# Designing an antibody Fv against a methylated-DNA-[protein]-cysteine S-methyltransferase DNA binding domain

The target is a methylated-DNA-[protein]-cysteine S-methyltransferase DNA binding domain-containing protein from leotiomyceta.

Target sequence: MPRSDEAQAFFHAVYSAVQEIPHGKVTTYGHIAMLVGTPQRPRQVGVCLKHLPADPSQPFNHENVPWQRVINSKGQISPRIPLTS

Starting Fv, with the heavy chain (HC) and light chain (LC) each numbered sequentially: VH: QVQLLESGGKLVKPGGSLRLSCAASGFTFSKYNMIWIRQAPGKGLEWISYINRNSYLIIYADSLMGRFTISRDNAKNSLYLQMNSLRTEDTAVYYCARLPDFKRPWEGEEPDGSHWGQGTLVTVSS VL: DIVMTQSPLSLPVTPGEPASISCRSSQSLVGGDGNDFLEWYLQKPGQSPQLLIYLASKRASGVPDRFSGSGSGTDFTLKISRVEAEDAGVYYCMQIFEAPYTFGGGTKVEIK

Computed backbone of the complex, before any changes:
Amino acid sequence: MPRSDEAQAFFHAVYSAVQEIPHGKVTTYGHIAMLVGTPQRPRQVGVCLKHLPADPSQPFNHENVPWQRVINSKGQISPRIPLTS
Amino acid sequence: QVQLLESGGKLVKPGGSLRLSCAASGFTFSKYNMIWIRQAPGKGLEWISYINRNSYLIIYADSLMGRFTISRDNAKNSLYLQMNSLRTEDTAVYYCARLPDFKRPWEGEEPDGSHWGQGTLVTVSS
Amino acid sequence: DIVMTQSPLSLPVTPGEPASISCRSSQSLVGGDGNDFLEWYLQKPGQSPQLLIYLASKRASGVPDRFSGSGSGTDFTLKISRVEAEDAGVYYCMQIFEAPYTFGGGTKVEIK
């Protein structure tokens, strides 16, 4: 998926922040947006996670970014965090 | 104790270049997003640039695009600002600052607050 | 750009009396997590600005409890319950919601 350099920088910042979520913990899209210094962009955090590559040769991918540990502020998406531990 | 110490401020001529450094101590530098702010003599505060903790995201004030470059070296606990094509209106005290660490609740601790350095004076004059 | 408007510009205060400083933003500062991305700073004469309040209402480490922040969205208030001589200086609000990050114009608190 082609991205501008600016968009790729944001995607990688988000993935790196999500990698920091400890095993057994969850956080919100808004908290991740705050961690990367863009608290106004929680929807774009969601976009980043939906575009996370499955290809394991990519520096950030489904195997090394725990996207399931990020939930909406109401806790309505992926409430089965213990099943993904 | 948390300390941020800016250095490198001096008198330079218009059109010149200058690199500022910010040395961090007393905290885990790599956990924090960082910014530069400046204050012209007798004036208010102006944000200049932002860099996230691992340098993936960098943002500049629009008026400074292309002239200044923020960078950091987490192994050396240092933040930098490269300033090129300096103008008289760039005369200011330059501060580095760390933004709050919003990861601390995962670690069972209260969030940190922001912390600013003491500043370094840059004077751009003929 | 988000405009931050502080009032008053100057606030002479008798020691021991309360003080209140207003900051209004041109846009809501509420992020996706529900927090207000608003900070308060004090710059004492000859010193760098120091953080007093973050996330609109949380007191920074080492800041006396006579300082409190309140408000949400676009209207924010810093209160000093009993002003002391060491509280003199210029107070600024700052939004860290959206770049360019912007500051209020400052409120100079003077001890009468």

All structures and effects on binding described here are computed, and none has been tested by experiment.

## HC Arg53Ala + Asn54Tyr

Q: What happens when these CDR-H2 neighbors become alanine and tyrosine?

A: Predicted affinity is essentially unchanged. HC Arg53 forms a salt bridge with target Glu20 and a hydrogen bond to the target's Leu35 backbone, and alanine keeps neither. HC Asn54 hydrogen bonds to target Ser16, whereas Tyr54 lies along that helix, against Ala13, Ser16, Ala17 and Glu20, and hydrogen bonds to Glu20. Nearby, HC Tyr56 loses its packing on target Ser16 and Phe60. The gains and losses may cancel, and the starting design remains the parent sequence.

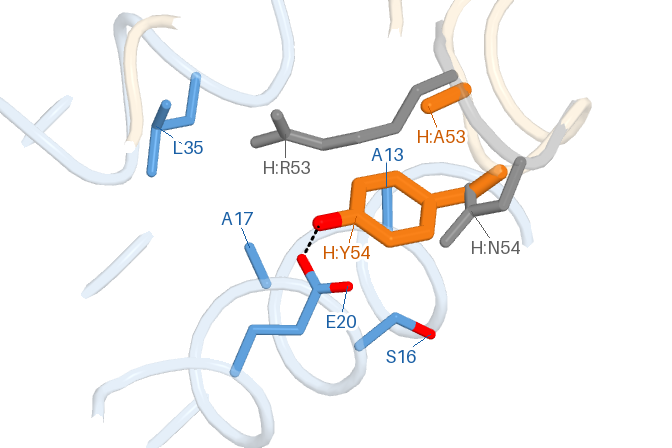
HC Arg53Ala + Asn54Tyr beside target Ala13, Ser16, Ala17, Glu20 and Leu35, with old side chains in gray, new ones in orange and target residues in blue. In every panel, a dashed line is a polar contact in that particular model; a bond that most other predictions lack is treated as absent in the text.

## LC Phe37Arg

Q: How does arginine compare with phenylalanine at this CDR-L1 position?

A: The substitution is predicted to weaken binding. LC Phe37 rests against target Met34 and Pro39, nonpolar side chains that suit an aromatic ring. The variant cannot be placed reliably on the target, so its contacts are unknown, but a flexible, charged group is probably a poor match for this patch. Phe37 stays.

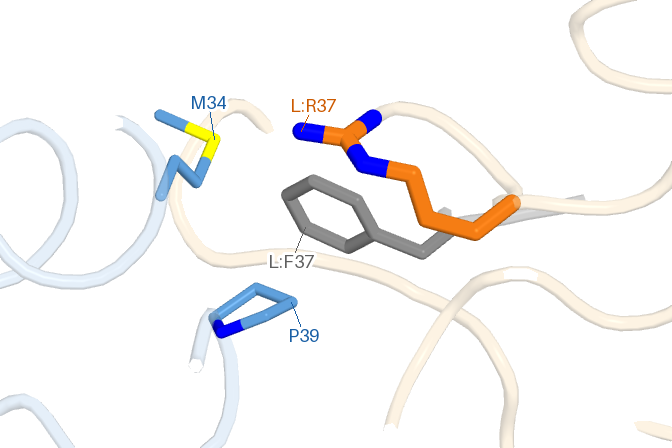
LC Phe37Arg with target Met34 and Pro39.

## HC Asn33Tyr + LC Phe37Ser

Q: What follows from a larger side chain in CDR-H1 together with a smaller one in CDR-L1?

A: Predicted affinity decreases sharply. In the parent sequence, HC Asn33 hydrogen bonds to the backbone of target Leu35, while LC Phe37 covers target Met34 and Pro39. The variant's binding geometry is uncertain. Tyrosine may be too long to reproduce the hydrogen bond, and serine too small to cover the patch, but their effects cannot be separated. Neither is kept.

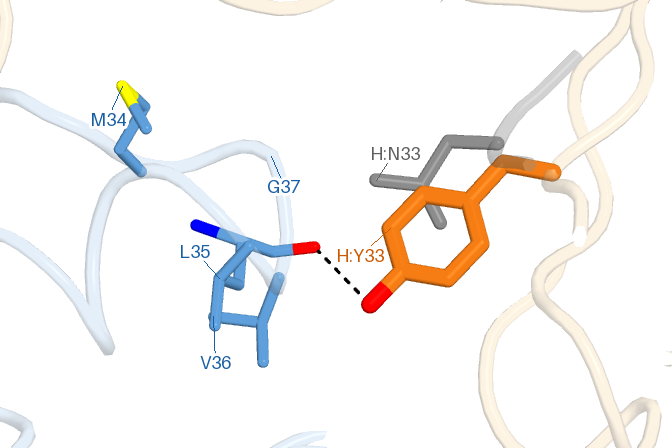
HC Asn33Tyr with target Met34, Leu35, Val36 and Gly37.

## HC Pro105Met

Q: What does methionine do in place of this CDR-H3 proline?

A: It is predicted to strengthen binding greatly. HC Pro105 has no lasting contact with the target, while Met105 just reaches target His31 and Met34. Next door, HC Trp106, already packed on target Glu20, Ile21, Pro22, Thr27, His31 and Leu35, gains a hydrogen bond to His31.

The methionine's own contacts seem too light to explain so much. Proline restricts the backbone, so replacing it may also let the loop seat the tryptophan better. This variant becomes the parent sequence.

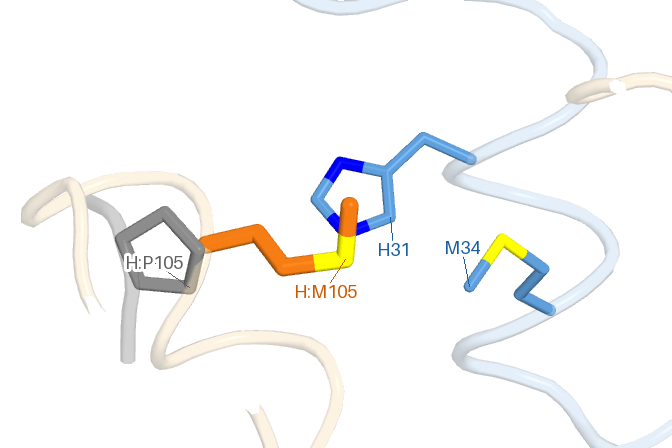
HC Pro105Met with target His31 and Met34.

## HC Glu110Pro

Q: What is the effect of a proline farther along CDR-H3?

A: A large decrease in affinity is predicted. Neither glutamate nor proline at HC 110 makes steady contact with the target. Elsewhere, HC Tyr50 gains a hydrogen bond to the target's Gly37 backbone, while target Pro39 loses its backbone hydrogen bond with LC Gly32 and its packing against LC Phe97. A change in loop shape could be responsible, though these contacts do not clearly account for the size of the drop. Glu110 is retained.

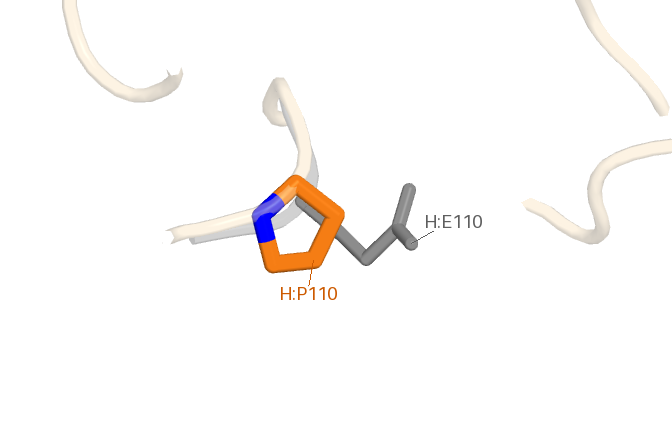
HC Glu110Pro, with no target residue near enough to draw.

## HC Leu57Ser

Q: How does a small polar residue fare at this CDR-H2 position?

A: Serine is predicted to weaken binding substantially. HC Leu57 packs against Phe10, on a target helix, and no dependable arrangement of the complex emerges with serine. Swapping the leucine for a short side chain bearing a hydroxyl plausibly leaves a hydrophobic spot unfilled. The parent sequence keeps Leu57.

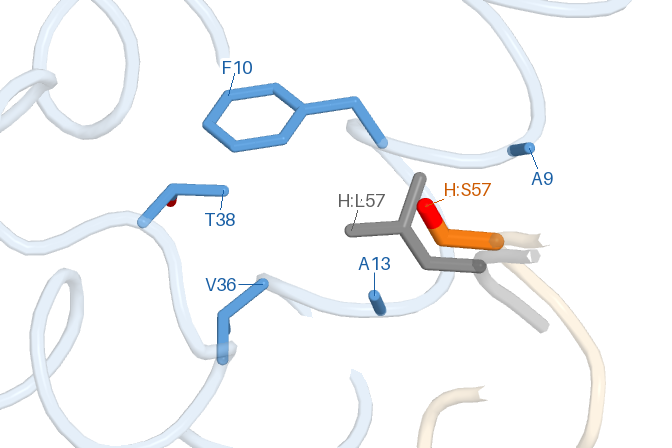
HC Leu57Ser, overlaid on the parent's pose, with target Ala9, Phe10, Ala13, Val36 and Thr38.

## HC Phe102Val

Q: What happens when this CDR-H3 aromatic residue becomes valine?

A: Predicted affinity decreases steeply. HC Phe102 packs on target Met34, and its backbone hydrogen bonds to target His31. Val102 packs on Met34 and Leu35 but lacks that bond. The hydrogen bonds from HC Trp106 to target His31 and from LC Gly32 to target Pro39 also disappear. Hydrophobic character alone seems insufficient: the phenylalanine may help hold the loop in the shape that engages His31. Valine is rejected.

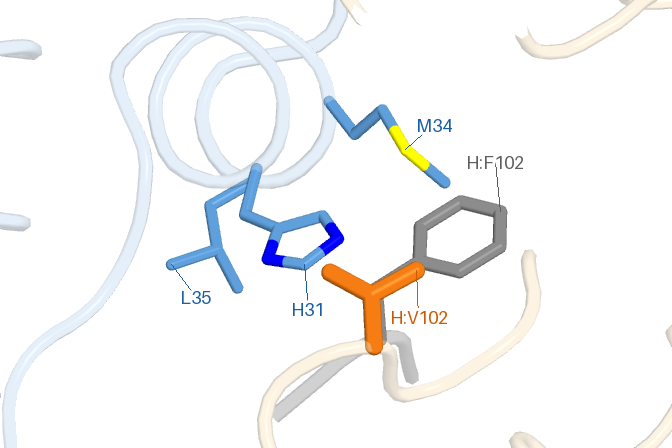
HC Phe102Val with target His31, Met34 and Leu35.

## LC Phe97Ile

Q: How does isoleucine compare with phenylalanine in CDR-L3?

A: The variant is predicted to bind more weakly. Both side chains pack on Pro39 and Gln40 in a target loop, so the identity of the partners does not explain the difference. A flat ring may lie against proline and the glutamine side chain better than a branched aliphatic group does. Phe97 remains.

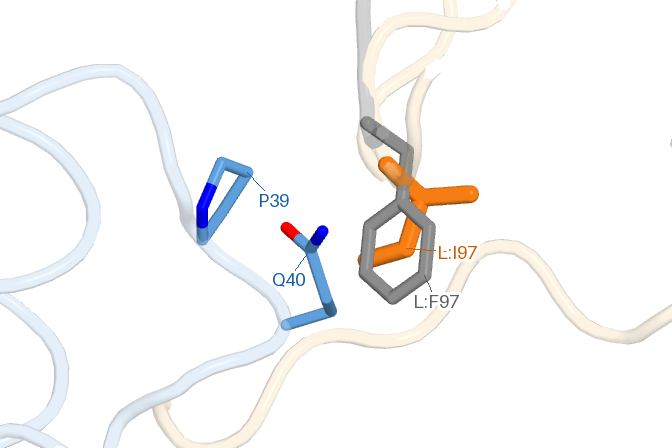
LC Phe97Ile with target Pro39 and Gln40.

## HC Phe102Leu + Lys103Leu

Q: What do adjacent leucines do in CDR-H3?

A: Together they are predicted to weaken binding severely. In the parent sequence, HC Phe102 engages target His31 and Met34, and HC Lys103 forms a salt bridge with target Glu20 while packing on Leu35. The variant's position on the target is unresolved. Losing the ring, the charge or both could be the cause, and neither substitution is carried forward.

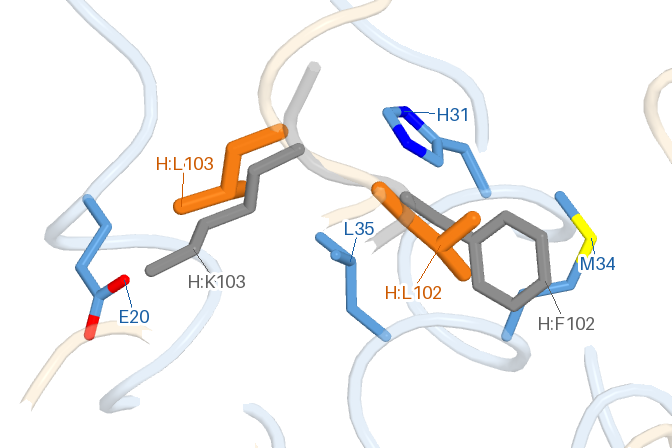
HC Phe102Leu + Lys103Leu with target Glu20, His31, Met34 and Leu35.

## HC Lys103Arg

Q: Does it matter which basic residue occupies HC 103?

A: Yes, predicted affinity increases with arginine. Like lysine, it forms a salt bridge with target Glu20 and packs on Leu35. Since the partners are the same, the explanation may be geometric: arginine reaches slightly farther, and its planar guanidinium group can pair with both oxygens of a carboxylate. Arg103 joins Met105 in the parent sequence.

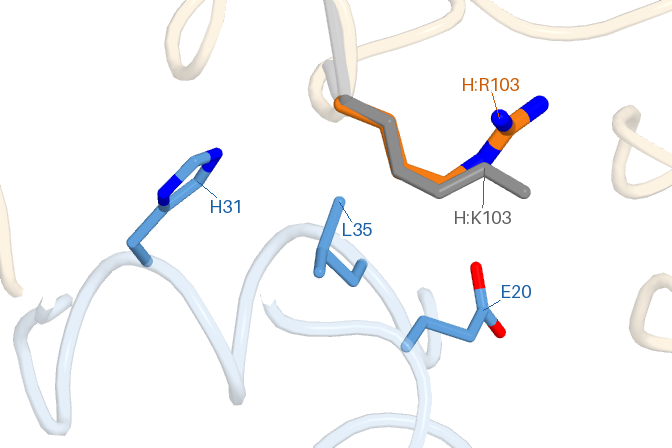
HC Lys103Arg with target Glu20, His31 and Leu35.

## HC Leu57Ile

Q: What happens when HC Leu57 is exchanged for its isomer?

A: Predicted affinity decreases by a wide margin. In the current parent sequence, the leucine lightly contacts target Ala9, Phe10, Ala13, Val36 and Thr38. Isoleucine packs on just Ala13 and Val36. Packing is also lost between HC Arg53 and target Glu20, HC Tyr56 and target Phe60, and HC Met105 and target His31.

Like serine, isoleucine fails to engage in a way that matches leucine, which suggests that this site needs a particular shape as well as hydrophobicity. Branching nearer the backbone may shift the surrounding residues. Leu57 stays.

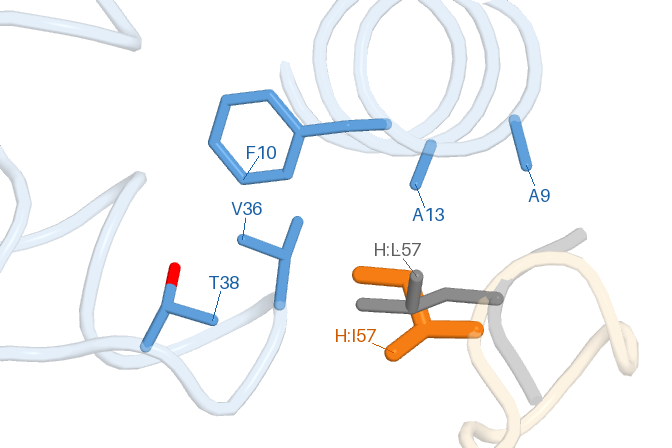
HC Leu57Ile with target Ala9, Phe10, Ala13, Val36 and Thr38.

## HC Asn33Ser

Q: What does a shorter polar side chain do in CDR-H1?

A: It is predicted to weaken binding. The hydrogen bond from HC Asn33 to the target's Leu35 backbone gives way to a glancing contact, and LC Phe97 loses its packing on target Pro39. Serine can form hydrogen bonds but probably falls short of this one, whereas asparagine appears to have the length required. Asn33 is kept.

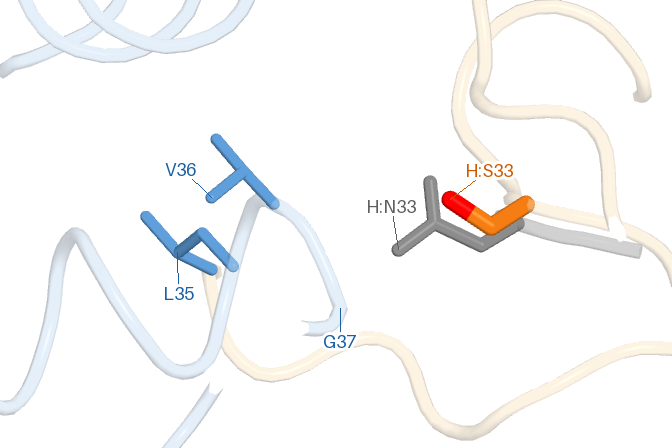
HC Asn33Ser with target Leu35, Val36 and Gly37.

## HC Glu110Pro with Arg103 present

Q: How does this proline behave now that the parent sequence carries HC Arg103?

A: Predicted affinity barely moves. Position 110 again stays clear of the target. HC Arg53 loses packing on target Glu20, and the backbone hydrogen bond between LC Gly32 and target Pro39 is lost once more, so that bond alone is unlikely to explain the earlier drop. Arg103 may make the loop more tolerant, or the estimates may simply vary. With no advantage from proline, Glu110 remains.

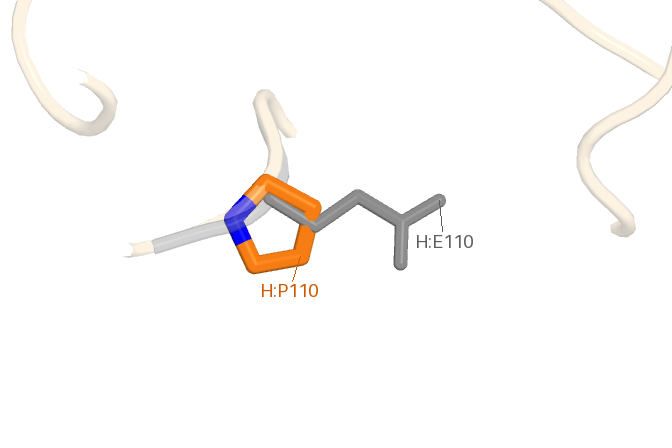
HC Glu110Pro, shown without target residues because none lies close by.

## LC Asn35Tyr + Lys58Asn

Q: What comes of pairing a tyrosine in CDR-L1 with an asparagine in CDR-L2?

A: The pair is predicted to strengthen binding. LC Asn35 only grazes target Met34, whereas Tyr35 packs against it, and aromatic rings are good partners for methionine. LC 58 has no persistent target contact as either lysine or asparagine. The gain comes despite loss of the backbone hydrogen bond between LC Gly32 and target Pro39.

The new packing is a plausible explanation, but neither substitution is tested alone, so the credit belongs to the pair. Both enter the parent sequence.

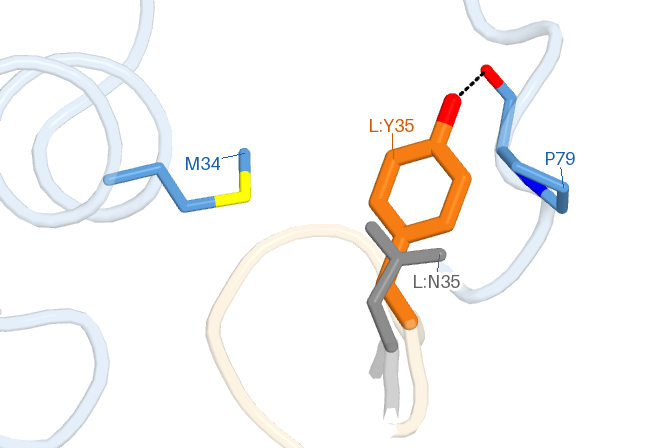
LC Asn35Tyr with target Met34 and Pro79.

## LC Phe97Tyr

Q: What does adding a hydroxyl to this CDR-L3 ring do?

A: It leaves predicted affinity about level. Tyrosine packs on target Pro39 and Gln40 just as phenylalanine does, and gains no hydrogen bond to the target. Set beside the isoleucine variant, this suggests that the ring is the useful feature. The parent sequence retains Phe97.

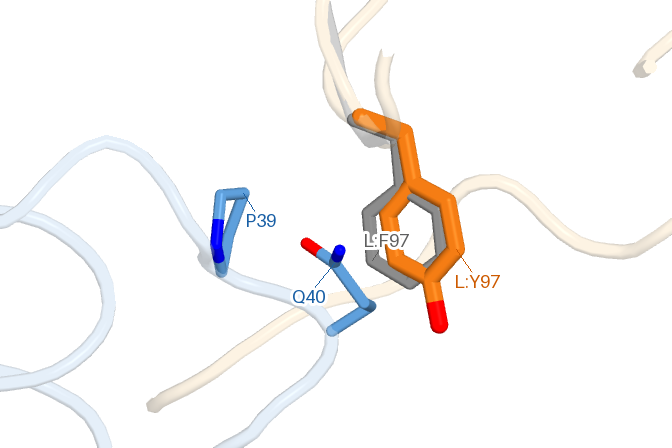
LC Phe97Tyr with target Pro39 and Gln40.

## HC Arg103Phe + LC Phe97Val

Q: What happens when CDR-H3 gains a phenylalanine and CDR-L3 exchanges one for valine?

A: Predicted affinity decreases. HC Phe103 packs on target Glu20 and Leu35 but cannot form arginine's salt bridge. LC Val97 keeps contact with target Gln40 and loses Pro39, while LC Glu98 comes away from Gln40.

New contacts do appear: HC Phe102 packs on target Leu35, HC Trp106 hydrogen bonds to the target's Val26 backbone, and the LC Ser28 backbone hydrogen bonds to target Gln40. They apparently do not compensate. Either substitution could contribute to the decrease, and both are discarded.

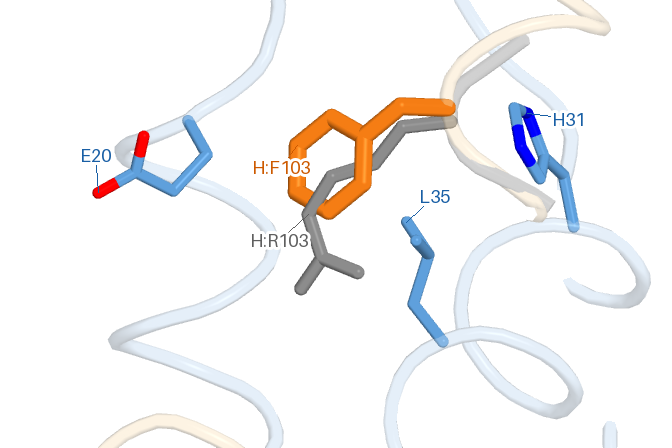
HC Arg103Phe with target Glu20, His31 and Leu35.

## LC Ile96Val

Q: What is the effect of trimming this CDR-L3 side chain by a methyl group?

A: No appreciable change in affinity is predicted. Isoleucine and valine each make only marginal contact with target Pro39, so the extra carbon probably contributes little. Ile96 stays.

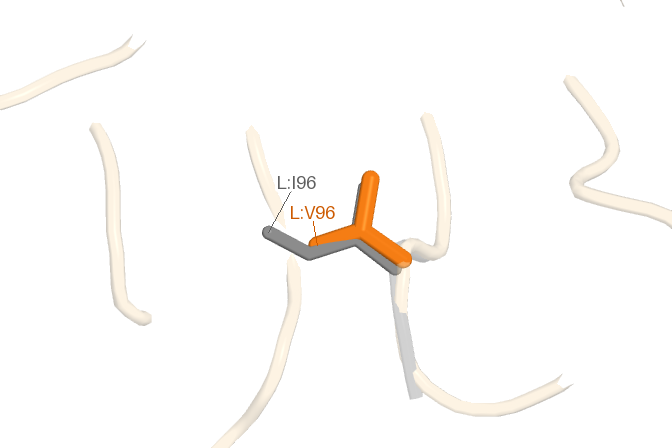
LC Ile96Val, with no target residue within drawing range.

## The best design

The best design carries HC Lys103Arg + Pro105Met and LC Asn35Tyr + Lys58Asn. It is predicted to bind much more strongly than the starting Fv, and its interface is modeled with confidence.

Final sequence: VH: QVQLLESGGKLVKPGGSLRLSCAASGFTFSKYNMIWIRQAPGKGLEWISYINRNSYLIIYADSLMGRFTISRDNAKNSLYLQMNSLRTEDTAVYYCARLPDFRRMWEGEEPDGSHWGQGTLVTVSS VL: DIVMTQSPLSLPVTPGEPASISCRSSQSLVGGDGYDFLEWYLQKPGQSPQLLIYLASNRASGVPDRFSGSGSGTDFTLKISRVEAEDAGVYYCMQIFEAPYTFGGGTKVEIK

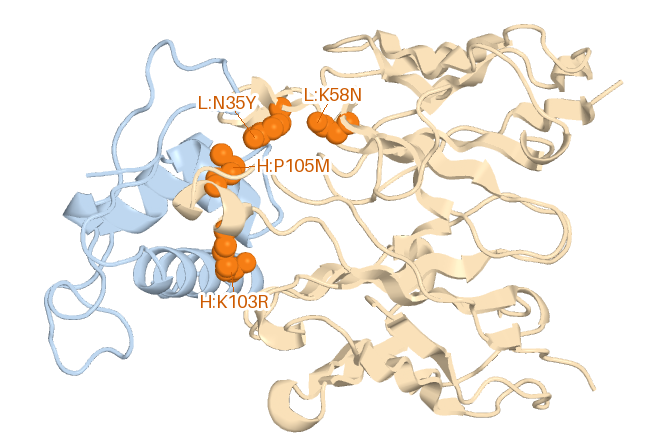
The whole final complex, with the target in pale blue, the binder in pale orange and side chains that differ from the start as orange spheres.

## What this target wants from a binder

The predictions favor a CDR-H3 fitted closely around target Glu20, His31, Met34 and Leu35. That means phenylalanine at HC 102, a positive charge at HC 103, preferably arginine, and methionine in preference to proline at HC 105. HC Trp106, which is never varied, packs broadly and hydrogen bonds to target Lys25, Thr27 and His31.

Nearby, they favor asparagine at HC 33 to reach the target's Leu35 backbone, and leucine specifically at HC 57, beside target Phe10. HC Tyr50 and LC Tyr101 hydrogen bond to the target backbone at Val36 and Gly37, and HC Tyr56 packs along the helix bearing Ser16, though none is tested by substitution. HC 53 and 54 allow an alternative pairing.

On the light chain, the models prefer aromatic rings against target Met34, Pro39 and Gln40: phenylalanine at LC 37, phenylalanine or tyrosine at LC 97, and tyrosine at LC 35, which is tested only alongside Asn58.

The predictions argue against charge at LC 37, small or beta-branched replacements at HC 57, HC 102 and LC 97, and shortening HC Asn33. Both variants lacking the charge at HC 103 also lose predicted affinity, although each carries another substitution. Proline at HC 110 is neutral at best.